The starting design was a nanobody (VHH) modelled against a peroxiredoxin, with all three CDR loops and part of its framework resting on a surface rich in acidic residues.

Target sequence: MDDTVPAVGTDAPAFTAPVADDDGITPRPLDAYLDETPTVLAFFPAAFSGTCTTEFCTFRDSLGPLATEEATVLGISTDLPWALAEFRAAESLPFPLVADNDGSVCRAYGVRTKYEQLGIDGVARRSVFVVDANGTVTYRWLADDPGTEPDYGAVSAAVEAAGED

Starting nanobody: QVQLQESGGGLVQPGGSLRLSCAASGSDFKIHSMGWYRQVPGKERELVATINSKGRPHFADSARGRFTISRGNAKNTVYLQMNNLKPEDTAVYYCWSLFRGYRYTSTWGQGTQVTVSS

Predicted complex (target, then binder):
Amino acid sequence: MDDTVPAVGTDAPAFTAPVADDDGITPRPLDAYLDETPTVLAFFPAAFSGTCTTEFCTFRDSLGPLATEEATVLGISTDLPWALAEFRAAESLPFPLVADNDGSVCRAYGVRTKYEQLGIDGVARRSVFVVDANGTVTYRWLADDPGTEPDYGAVSAAVEAAGED
Amino acid sequence: QVQLQESGGGLVQPGGSLRLSCAASGSDFKIHSMGWYRQVPGKERELVATINSKGRPHFADSARGRFTISRGNAKNTVYLQMNNLKPEDTAVYYCWSLFRGYRYTSTWGQGTQVTVSS
């Protein structure tokens, strides 16, 4: 068990980071997104990479309606916020993207990692956390390797379960 | 079209207090979070405080302990109580609101000036 990955049943680590959305780039705290519906934190290694594009287009197509009615989705990577803004626009993603450019959010969630085969240090390990309205982690999934996508059905089920409280 | 209207700014001496108010008006929509940012000329807007739909507050380090934030009963209003004001708190204070919807849109008020000087 990673010592820094939040366990299910514990508080989601707080953060304030630049967020790319329709209003541009503005620092926003995680708490601003916590409400009566659950929040999905989707960590990903890099904007515009093939797997990340597929994953977030799948989130858009599978969870987008859910995010407008039953959950909030935040994508999180160590890209600079301008790259995330372009990724969001290019792929028509409806949900905000969080720029963890100093890696502090990834460290707080125990998901900071490397792509050593490419010589890249300091990216997010692909992972998903579901956070309920009280700020409690109720589901987590971490990819074994960079090419593995989450089980989108499991994420949807976790969102539904978290919203029942 | 949603509009945010701030009030409560003004001139105050160091150590004084002000209460800022903001109300959202316009088309029906779900307000998710409300809050306050501030801006000194020539600098970017900086976070002061937010409060989500469940009433959970968040404060920037500069505000923690001196400011409190609350929402009105209808959740379309937000208040910022600023105590023990310092000259460095001088700025235009902007109300901000995040709306639940397809793209999580937000909007800004027009701003209210707070000036802390002797």
């Amino acid at each position: 068990m990673d010592d820094t990955v939040p366990a299910v049943g514990t508080d989601a680590p707080a953060f304030t980071a630049p967020v790319a959305d329709d209003d541009g780039i503005t620092p926003r705290p995680l708490d601003a997104y916590l409400d009566e519906t659950p929040t999905v934190l989707a960590f990903f290694p890099a904007a515009f990479s093939g797997t990340c594009t597929t994953e977030f287009c799948t989130f858009r197509d599978s969870l987008g309606p859910l995010a407008t009615e039953e959950a909030t989705v935040l994508g999180i990577s160590t890209d600079l916020p301008w790259a995330l803004a372009e990724f969001r626009a290019a792929e028509s993603l409806p949900f905000p993207l969080v720029a963890d450019n100093d890696g502090s959010v990834c460290r707080a969630y125990g998901v900071r990692t490397k792509y050593e085969q490419l010589g890249i240090d300091g990216v997010a390990r692909r992972s998903v956390f579901v956070v309920d309205a009280n700020g409690t982690v109720t589901y987590r999934w971490l990819a074994d390797d960079p090419g593995t996508e989450p089980d989108y059905g499991a994420v949807s089920a976790a969102v539904e379960a978290a919203g029942e409280d | 079209q949603v509009q945010l209207q701030e009030s409560g700014g003004g001139l105050v001496q160091p150590g004084g207090s002000l209460r800022l108010s903001c109300a959202a008006s316009g088309s029906d929509f779900k307000i998710h979070s409300m809050g306050w940012y501030r801006q000194v000329p020539g600098k970017e807007r900086e976070l002061v405080a937010t409060i989500n739909s469940k009433g959970r507050p968040h404060f920037a380090d500069s505000a923690r302990g001196r400011f409190t934030i609350s929402r009105g009963n209808a959740k379309n209003t937000v208040y910022l109580q600023m105590n023990n004001l310092k000259p460095e708190d001088t700025a235009v204070y902007y109300c901000w609101s995040l709306f639940r919807g397809y793209r999580y849109t937000s909007t800004w008020g027009q701003g209210t000036q707070v000036t802390v000087s002797s």

Residues are numbered sequentially along each chain, not by an antibody scheme. All structures were computed, and every verdict on binding came from a predicted score, not a measurement.

In CDR1, His32 and Ser33 met target Ala32, Tyr33 and Asp35. CDR2 lay alongside, its Arg56 forming a salt bridge with target Asp31. In CDR3, Arg100 paired with target Asp35 and Arg103 with target Asp22, while framework Tyr37, Leu47 and Trp108 covered target Thr26 and Pro29. Each trial altered the parent sequence, meaning the best design up to that point.

Trial 1 combined p.Ser53Gly with p.Arg103Leu, and the modelled interface deteriorated sharply. Binder Ser53 had only grazed target Asp35 and Glu36, whereas Arg103 had both paired with target Asp22 and leaned on target Pro94. The variant could not be placed reliably. Leucine cannot form a salt bridge, which may have mattered, as may the added flexibility of glycine.

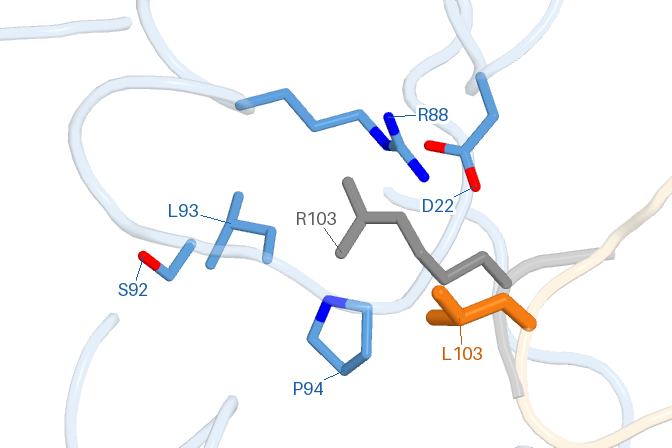
The p.Arg103Leu site, with the old side chain gray, the new one orange, and target residues including Asp22, Arg88 and Pro94 blue. In every panel, a dashed line is a polar contact in that particular model; only those that persist from model to model count as bonds in the text.

In trial 2, p.Lys30Arg and p.Tyr104Ile came out ahead in the prediction. Binder Lys30 had made no lasting contact, but Arg30 formed salt bridges with target Asp35 and Glu36. Binder Ile104 stayed against target Thr72, giving up the tyrosine's hydrogen bond there and its contact with target Pro96. Elsewhere, binder Arg100 gained a hydrogen bond to the backbone of target Ala71, while binder His32 lost some contacts. The new charge pairing plausibly outweighed the losses, and both substitutions were carried forward.

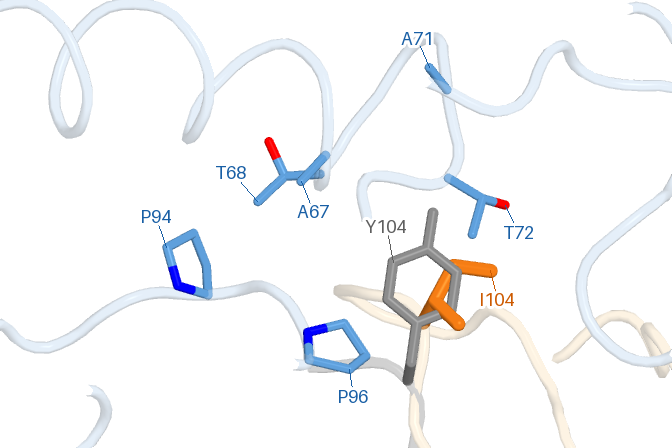
Substitution p.Tyr104Ile beside target Thr72 and Pro96.

Trial 3 introduced p.Ser33Met, p.Trp96Tyr, p.Leu98Asp and p.Arg103Ile, and was far inferior by the score. In the parent sequence, Ser33, Trp96 and Leu98 had together covered target Arg28, Ala32 and Tyr33. No dependable pose emerged. Placing a carboxylate against an aromatic ring and removing the salt bridge to target Asp22 were both possible causes.

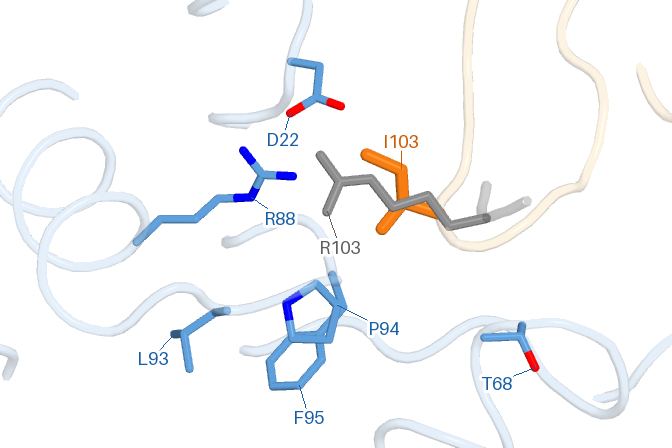
Substitution p.Arg103Ile with target Asp22, Arg88 and Pro94.

With p.Arg56Met, p.Trp96Tyr, p.Arg100Gln and p.Ser106Ala, trial 4 fell far behind in the prediction. Binder Arg56 had paired with target Asp31, binder Arg100 had hydrogen-bonded to the target backbone at Ala67 and Ala71, and binder Ser106 to target Asp21, Asp23 and Arg28. The variant's placement was uncertain, perhaps because so many polar anchors were altered at once.

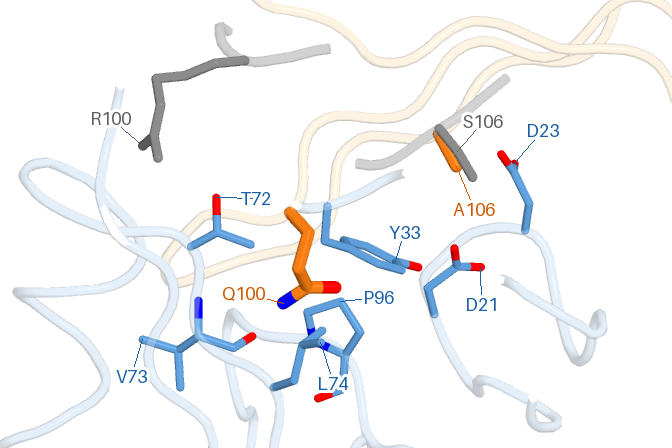
Substitutions p.Arg100Gln and p.Ser106Ala overlaid on the parent pose, with target Asp21, Asp23 and Thr72.

Trial 5 made p.Arg30Thr and p.Ser53Arg, and the modelled interface deteriorated. Binder Thr30 lost the salt bridges to target Asp35 and Glu36. Binder Arg53 lay against target Asp35 without keeping the serine's hydrogen bond or forming a salt bridge, so a positive charge at this position apparently did not replace the one removed.

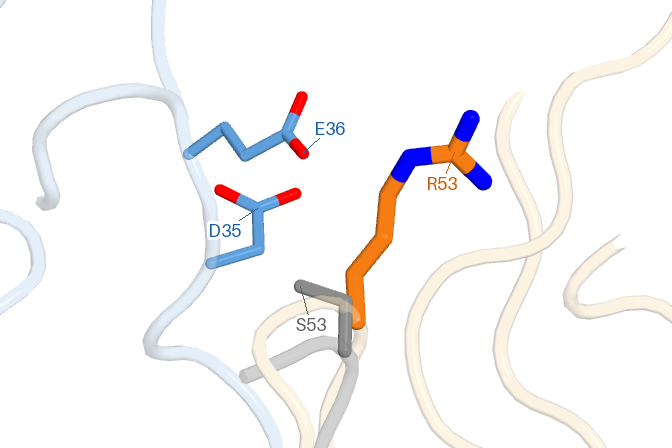
Substitution p.Ser53Arg next to target Asp35 and Glu36.

Trial 6, carrying p.Lys54Arg and p.Pro57Glu, was superior by the score. Binder Arg54 kept the lysine's contact with target Ala133 and hydrogen bond to target Asn134, and added a salt bridge to target Glu36. Binder Glu57, like the proline, merely brushed target Asp31, while neighbouring Arg56 settled against target Asp31 and Leu34. The broad guanidinium group at position 54, able to serve several partners, offered a likely explanation, though it was not tested alone. Both substitutions entered the parent sequence.

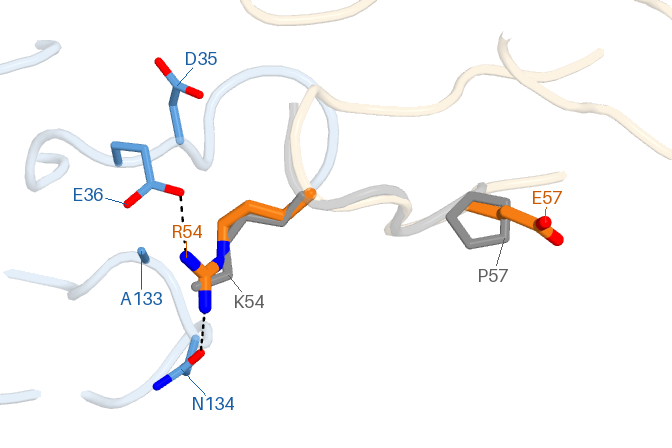
Substitutions p.Lys54Arg and p.Pro57Glu with target Glu36, Ala133 and Asn134.

The pair p.Arg54Glu and p.Arg100Tyr put trial 7 far behind in the prediction. No trustworthy pose was available to explain this. Binder Glu54 would presumably be repelled by target Glu36, the arginine's former partner, and binder Tyr100 might not reproduce the hydrogen bonds to the target backbone at Ala67 and Ala71.

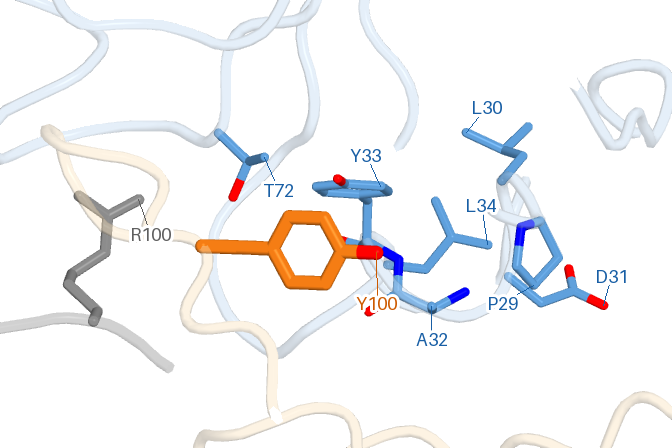
Substitution p.Arg100Tyr superimposed on the parent pose, with target Ala32, Tyr33 and Thr72.

Trial 8 brought together p.Ser53Phe, p.Arg100Tyr, p.Arg103Phe and p.Ser106Asn, and proved greatly inferior by the score. The original residues had all made polar contacts, reaching target Asp35, the target backbone, target Asp22, and target Asp21 and Arg28, respectively. Aromatic rings probably suited such partners poorly, but the model found no convincing arrangement from which to judge.

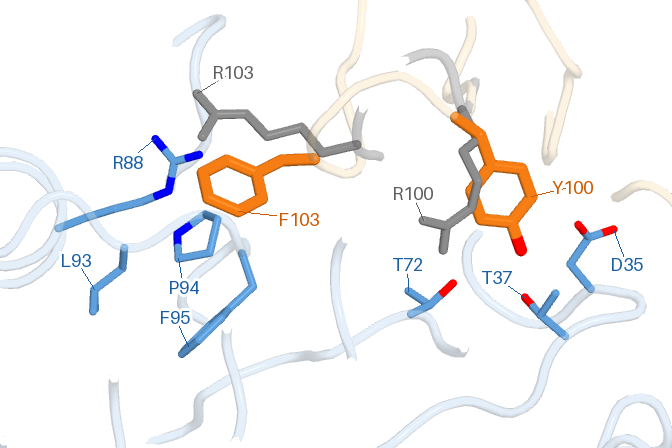
Substitutions p.Arg103Phe and p.Arg100Tyr laid onto the parent pose, with target Thr72, Arg88 and Pro94.

After p.His32Trp and p.Leu98Gln in trial 9, the modelled interface deteriorated severely. Binder Trp32 spread over target Tyr33, Asp35 and Thr37 but lacked the histidine's hydrogen bond to that aspartate. Binder Gln98 still touched target Tyr33, now with a polar side chain. Wider contact apparently did not make up for a poorer chemical match.

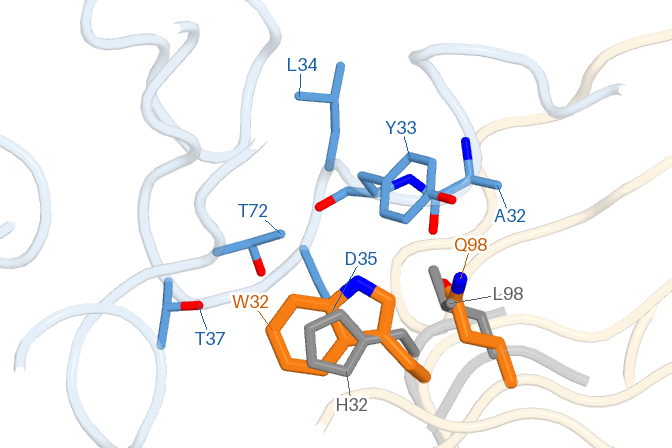
Substitutions p.His32Trp and p.Leu98Gln near target Tyr33, Asp35 and Thr37.

Trial 10 tested p.Arg100Leu with p.Thr107Leu and came out behind in the prediction. Binder Leu100 rested on target Tyr33 instead of bonding to the target backbone, and position 107 lost its faint contact with target Asp23. Leucine's side chain has no hydrogen-bond donor, so the missing backbone bonds were a likely cost.

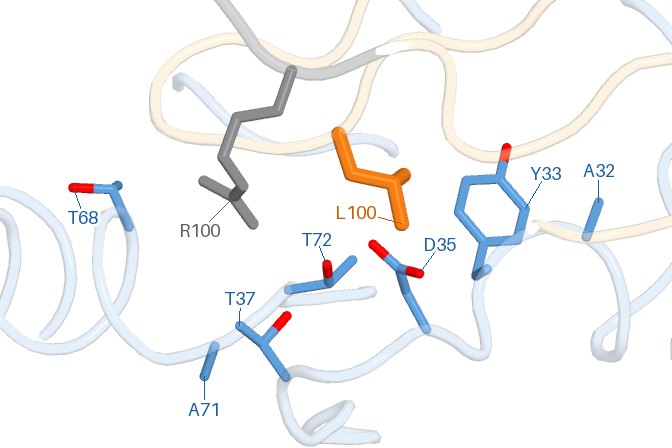
Substitution p.Arg100Leu among target Tyr33, Ala71 and Thr72.

In trial 11, p.Leu98Tyr and p.Arg100Lys were far inferior by the score. Binder Tyr98 remained on target Tyr33. Binder Lys100 left the target backbone for a salt bridge with target Asp35 and hydrogen bonds to target Thr37 and Thr72. These reasonable-looking contacts did not explain so large a drop. Charge alone may have been insufficient at position 100, or tyrosine too bulky at 98.

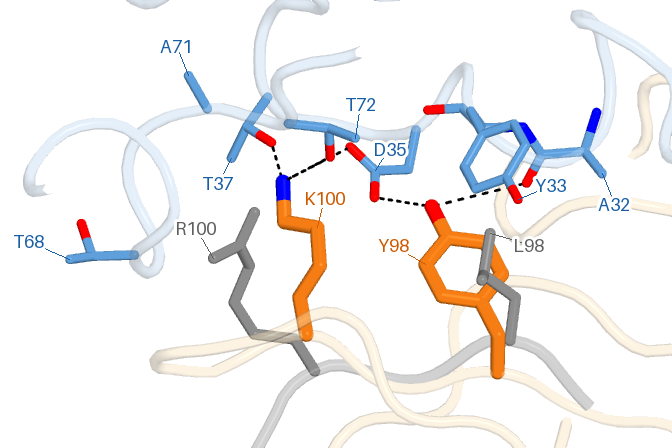
Substitutions p.Arg100Lys and p.Leu98Tyr with target Tyr33, Asp35, Thr37 and Thr72.

Trial 12 comprised p.His32Lys, p.His58Asn, p.Gly101Arg and p.Tyr102Arg, and finished about level in the prediction. Binder Lys32 gained a salt bridge to target Asp35 and a hydrogen bond to target Thr72, but binder Asn58 lost the histidine's bond to target Thr16. Binder Arg101 found no stable partner, and Arg102 only skimmed target Thr68, where the tyrosine had rested. Gains and losses may have cancelled, and the parent sequence was retained.

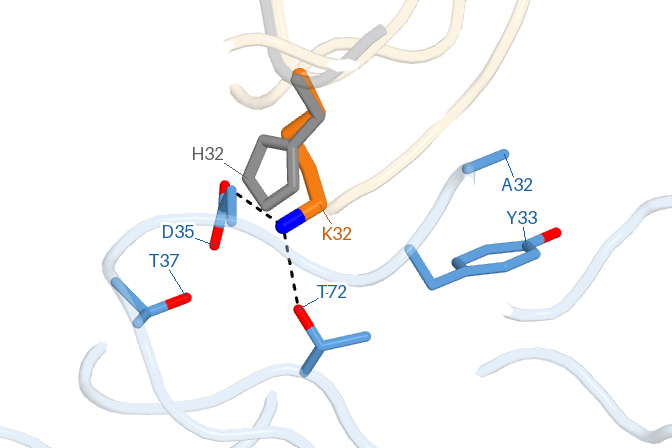
Substitution p.His32Lys beside target Tyr33, Asp35 and Thr72.

With p.Tyr102Met and p.Ile104Glu in trial 13, the modelled interface deteriorated. Binder Met102 scarcely reached target Thr68. Binder Glu104 gained a hydrogen bond to target Thr72, but the bonds from binder Arg100 to target Ala71 and from binder Ser106 to target Asp21 disappeared. The local gain seemed to be outweighed by losses along CDR3.

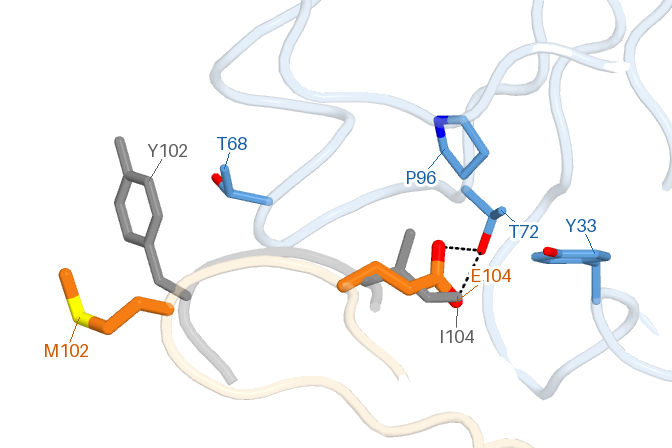
Substitutions p.Ile104Glu and p.Tyr102Met near target Thr68 and Thr72.

Trial 14 joined p.His32Lys, p.Ser33Ala, p.Gly55Asp and p.Tyr102Arg, and the modelled interface improved. Binder Lys32 again paired with target Asp35 and bonded to target Thr72. Binder Ala33 stayed against target Ala32 without the serine's hydrogen bond, and binder Asn52 now touched that alanine too. Binder Ser53 switched its hydrogen bond from target Asp35 to Glu36, while binder Asp55 and Arg102 made no persistent contact. Because trial 12 shared Lys32 and Arg102, the difference lay in adding Ala33 and Asp55, in keeping His58 and Gly101, or in both. All four substitutions were carried forward.

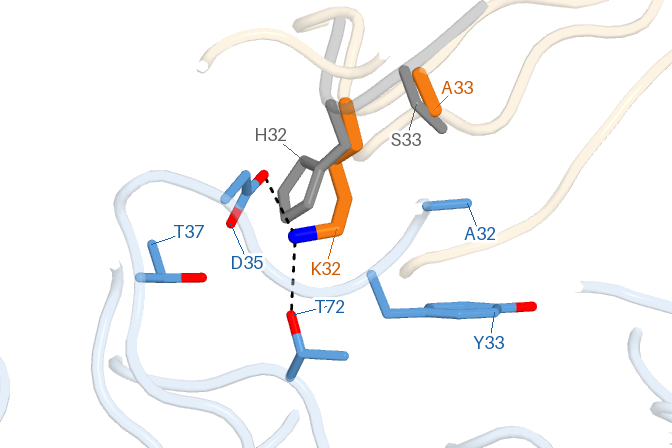
Substitutions p.His32Lys and p.Ser33Ala with target Ala32, Asp35 and Thr72.

In trial 15, p.Ala33Val and p.Ser53His came out far behind in the prediction. Binder Ala33 had sat against target Ala32, and binder Ser53 had bonded to target Glu36. Both replacements were larger, which suggested crowding, although there was no reliable pose to confirm it.

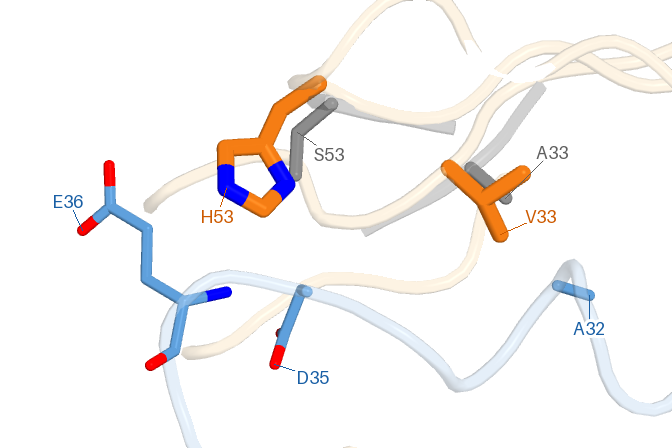
Substitutions p.Ser53His and p.Ala33Val beside target Ala32, Asp35 and Glu36.

Trial 16 paired p.Asn52Thr with p.Ser53Tyr and was greatly inferior by the score. Binder Thr52 still touched target Ala32 but lost the asparagine's hydrogen bonds to the target backbone at Asp31 and Leu34, probably for lack of reach. Binder Tyr53 lay against target Glu36 without bonding to it. Both positions thus kept contact while losing their polar pairing.

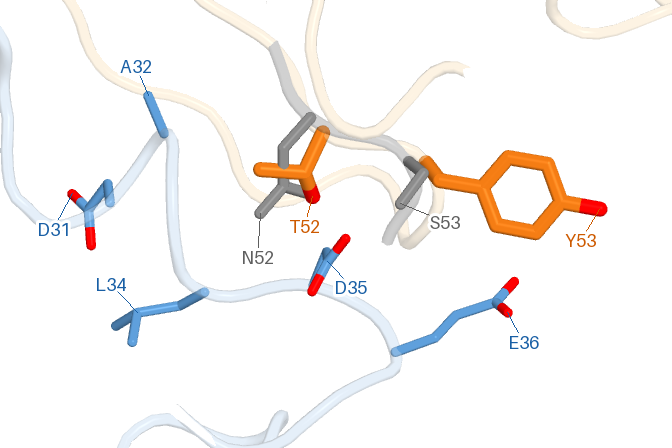
Substitutions p.Asn52Thr and p.Ser53Tyr with target Asp31, Leu34 and Glu36.

Trial 17 made p.Arg56Lys and p.Leu98Val, and the modelled interface deteriorated. Binder Lys56 preserved the salt bridge to target Asp31 but not the arginine's hydrogen bonds to the target backbone at Leu34, Ala133 and Asn134. The shorter binder Val98 reached target Tyr33 but no longer target Ala32. Either conservative change could have been costly, since each kept only part of the original role.

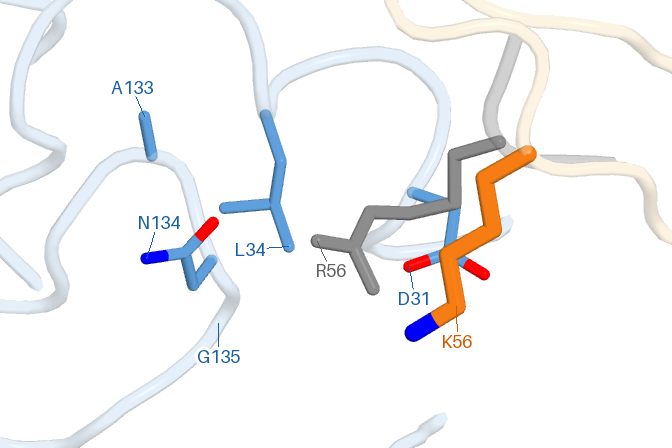
Substitution p.Arg56Lys among target Asp31, Leu34, Ala133 and Asn134.

The best design overall came from trial 14 and stood far ahead of the start in the prediction, with a confidently modelled interface. It carried p.Lys30Arg, p.His32Lys, p.Ser33Ala, p.Lys54Arg, p.Gly55Asp, p.Pro57Glu, p.Tyr102Arg and p.Tyr104Ile.

Final nanobody: QVQLQESGGGLVQPGGSLRLSCAASGSDFRIKAMGWYRQVPGKERELVATINSRDREHFADSARGRFTISRGNAKNTVYLQMNNLKPEDTAVYYCWSLFRGRRITSTWGQGTQVTVSS

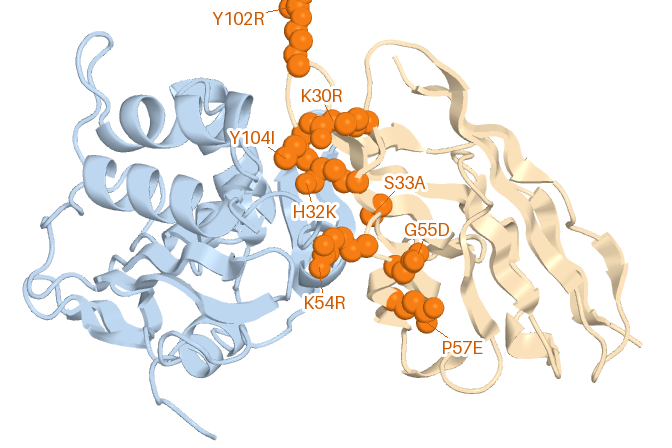
The whole final complex, with the target pale blue, the binder pale orange, and side chains that differ from the start as orange spheres.

The predictions favored a binder with well-placed positive side chains around target Asp35 and Glu36: lysine at 32 and arginine at 54, along with arginine at 30, although its salt bridges were not seen in the final model. They also favored binder Arg56 and Arg100, which bonded to the target backbone where lysine did not, and binder Arg103 opposite target Asp22. Binder Asn52, Ser53, His58 and Ser106 supplied further hydrogen bonds. Over target Ala32 and Tyr33, the preferred binder surface was a small residue at 33, tryptophan at 96 and leucine at 98, flanked by the framework contacts with target Thr26 and Pro29.

Every trial changed several residues, so these preferences remain inferences. With that caution, the predictions argued against replacing the binder's arginines at 56, 100 and 103, enlarging positions 33 and 53, altering the size or polarity of Leu98, and pointing an acidic side chain at target Glu36.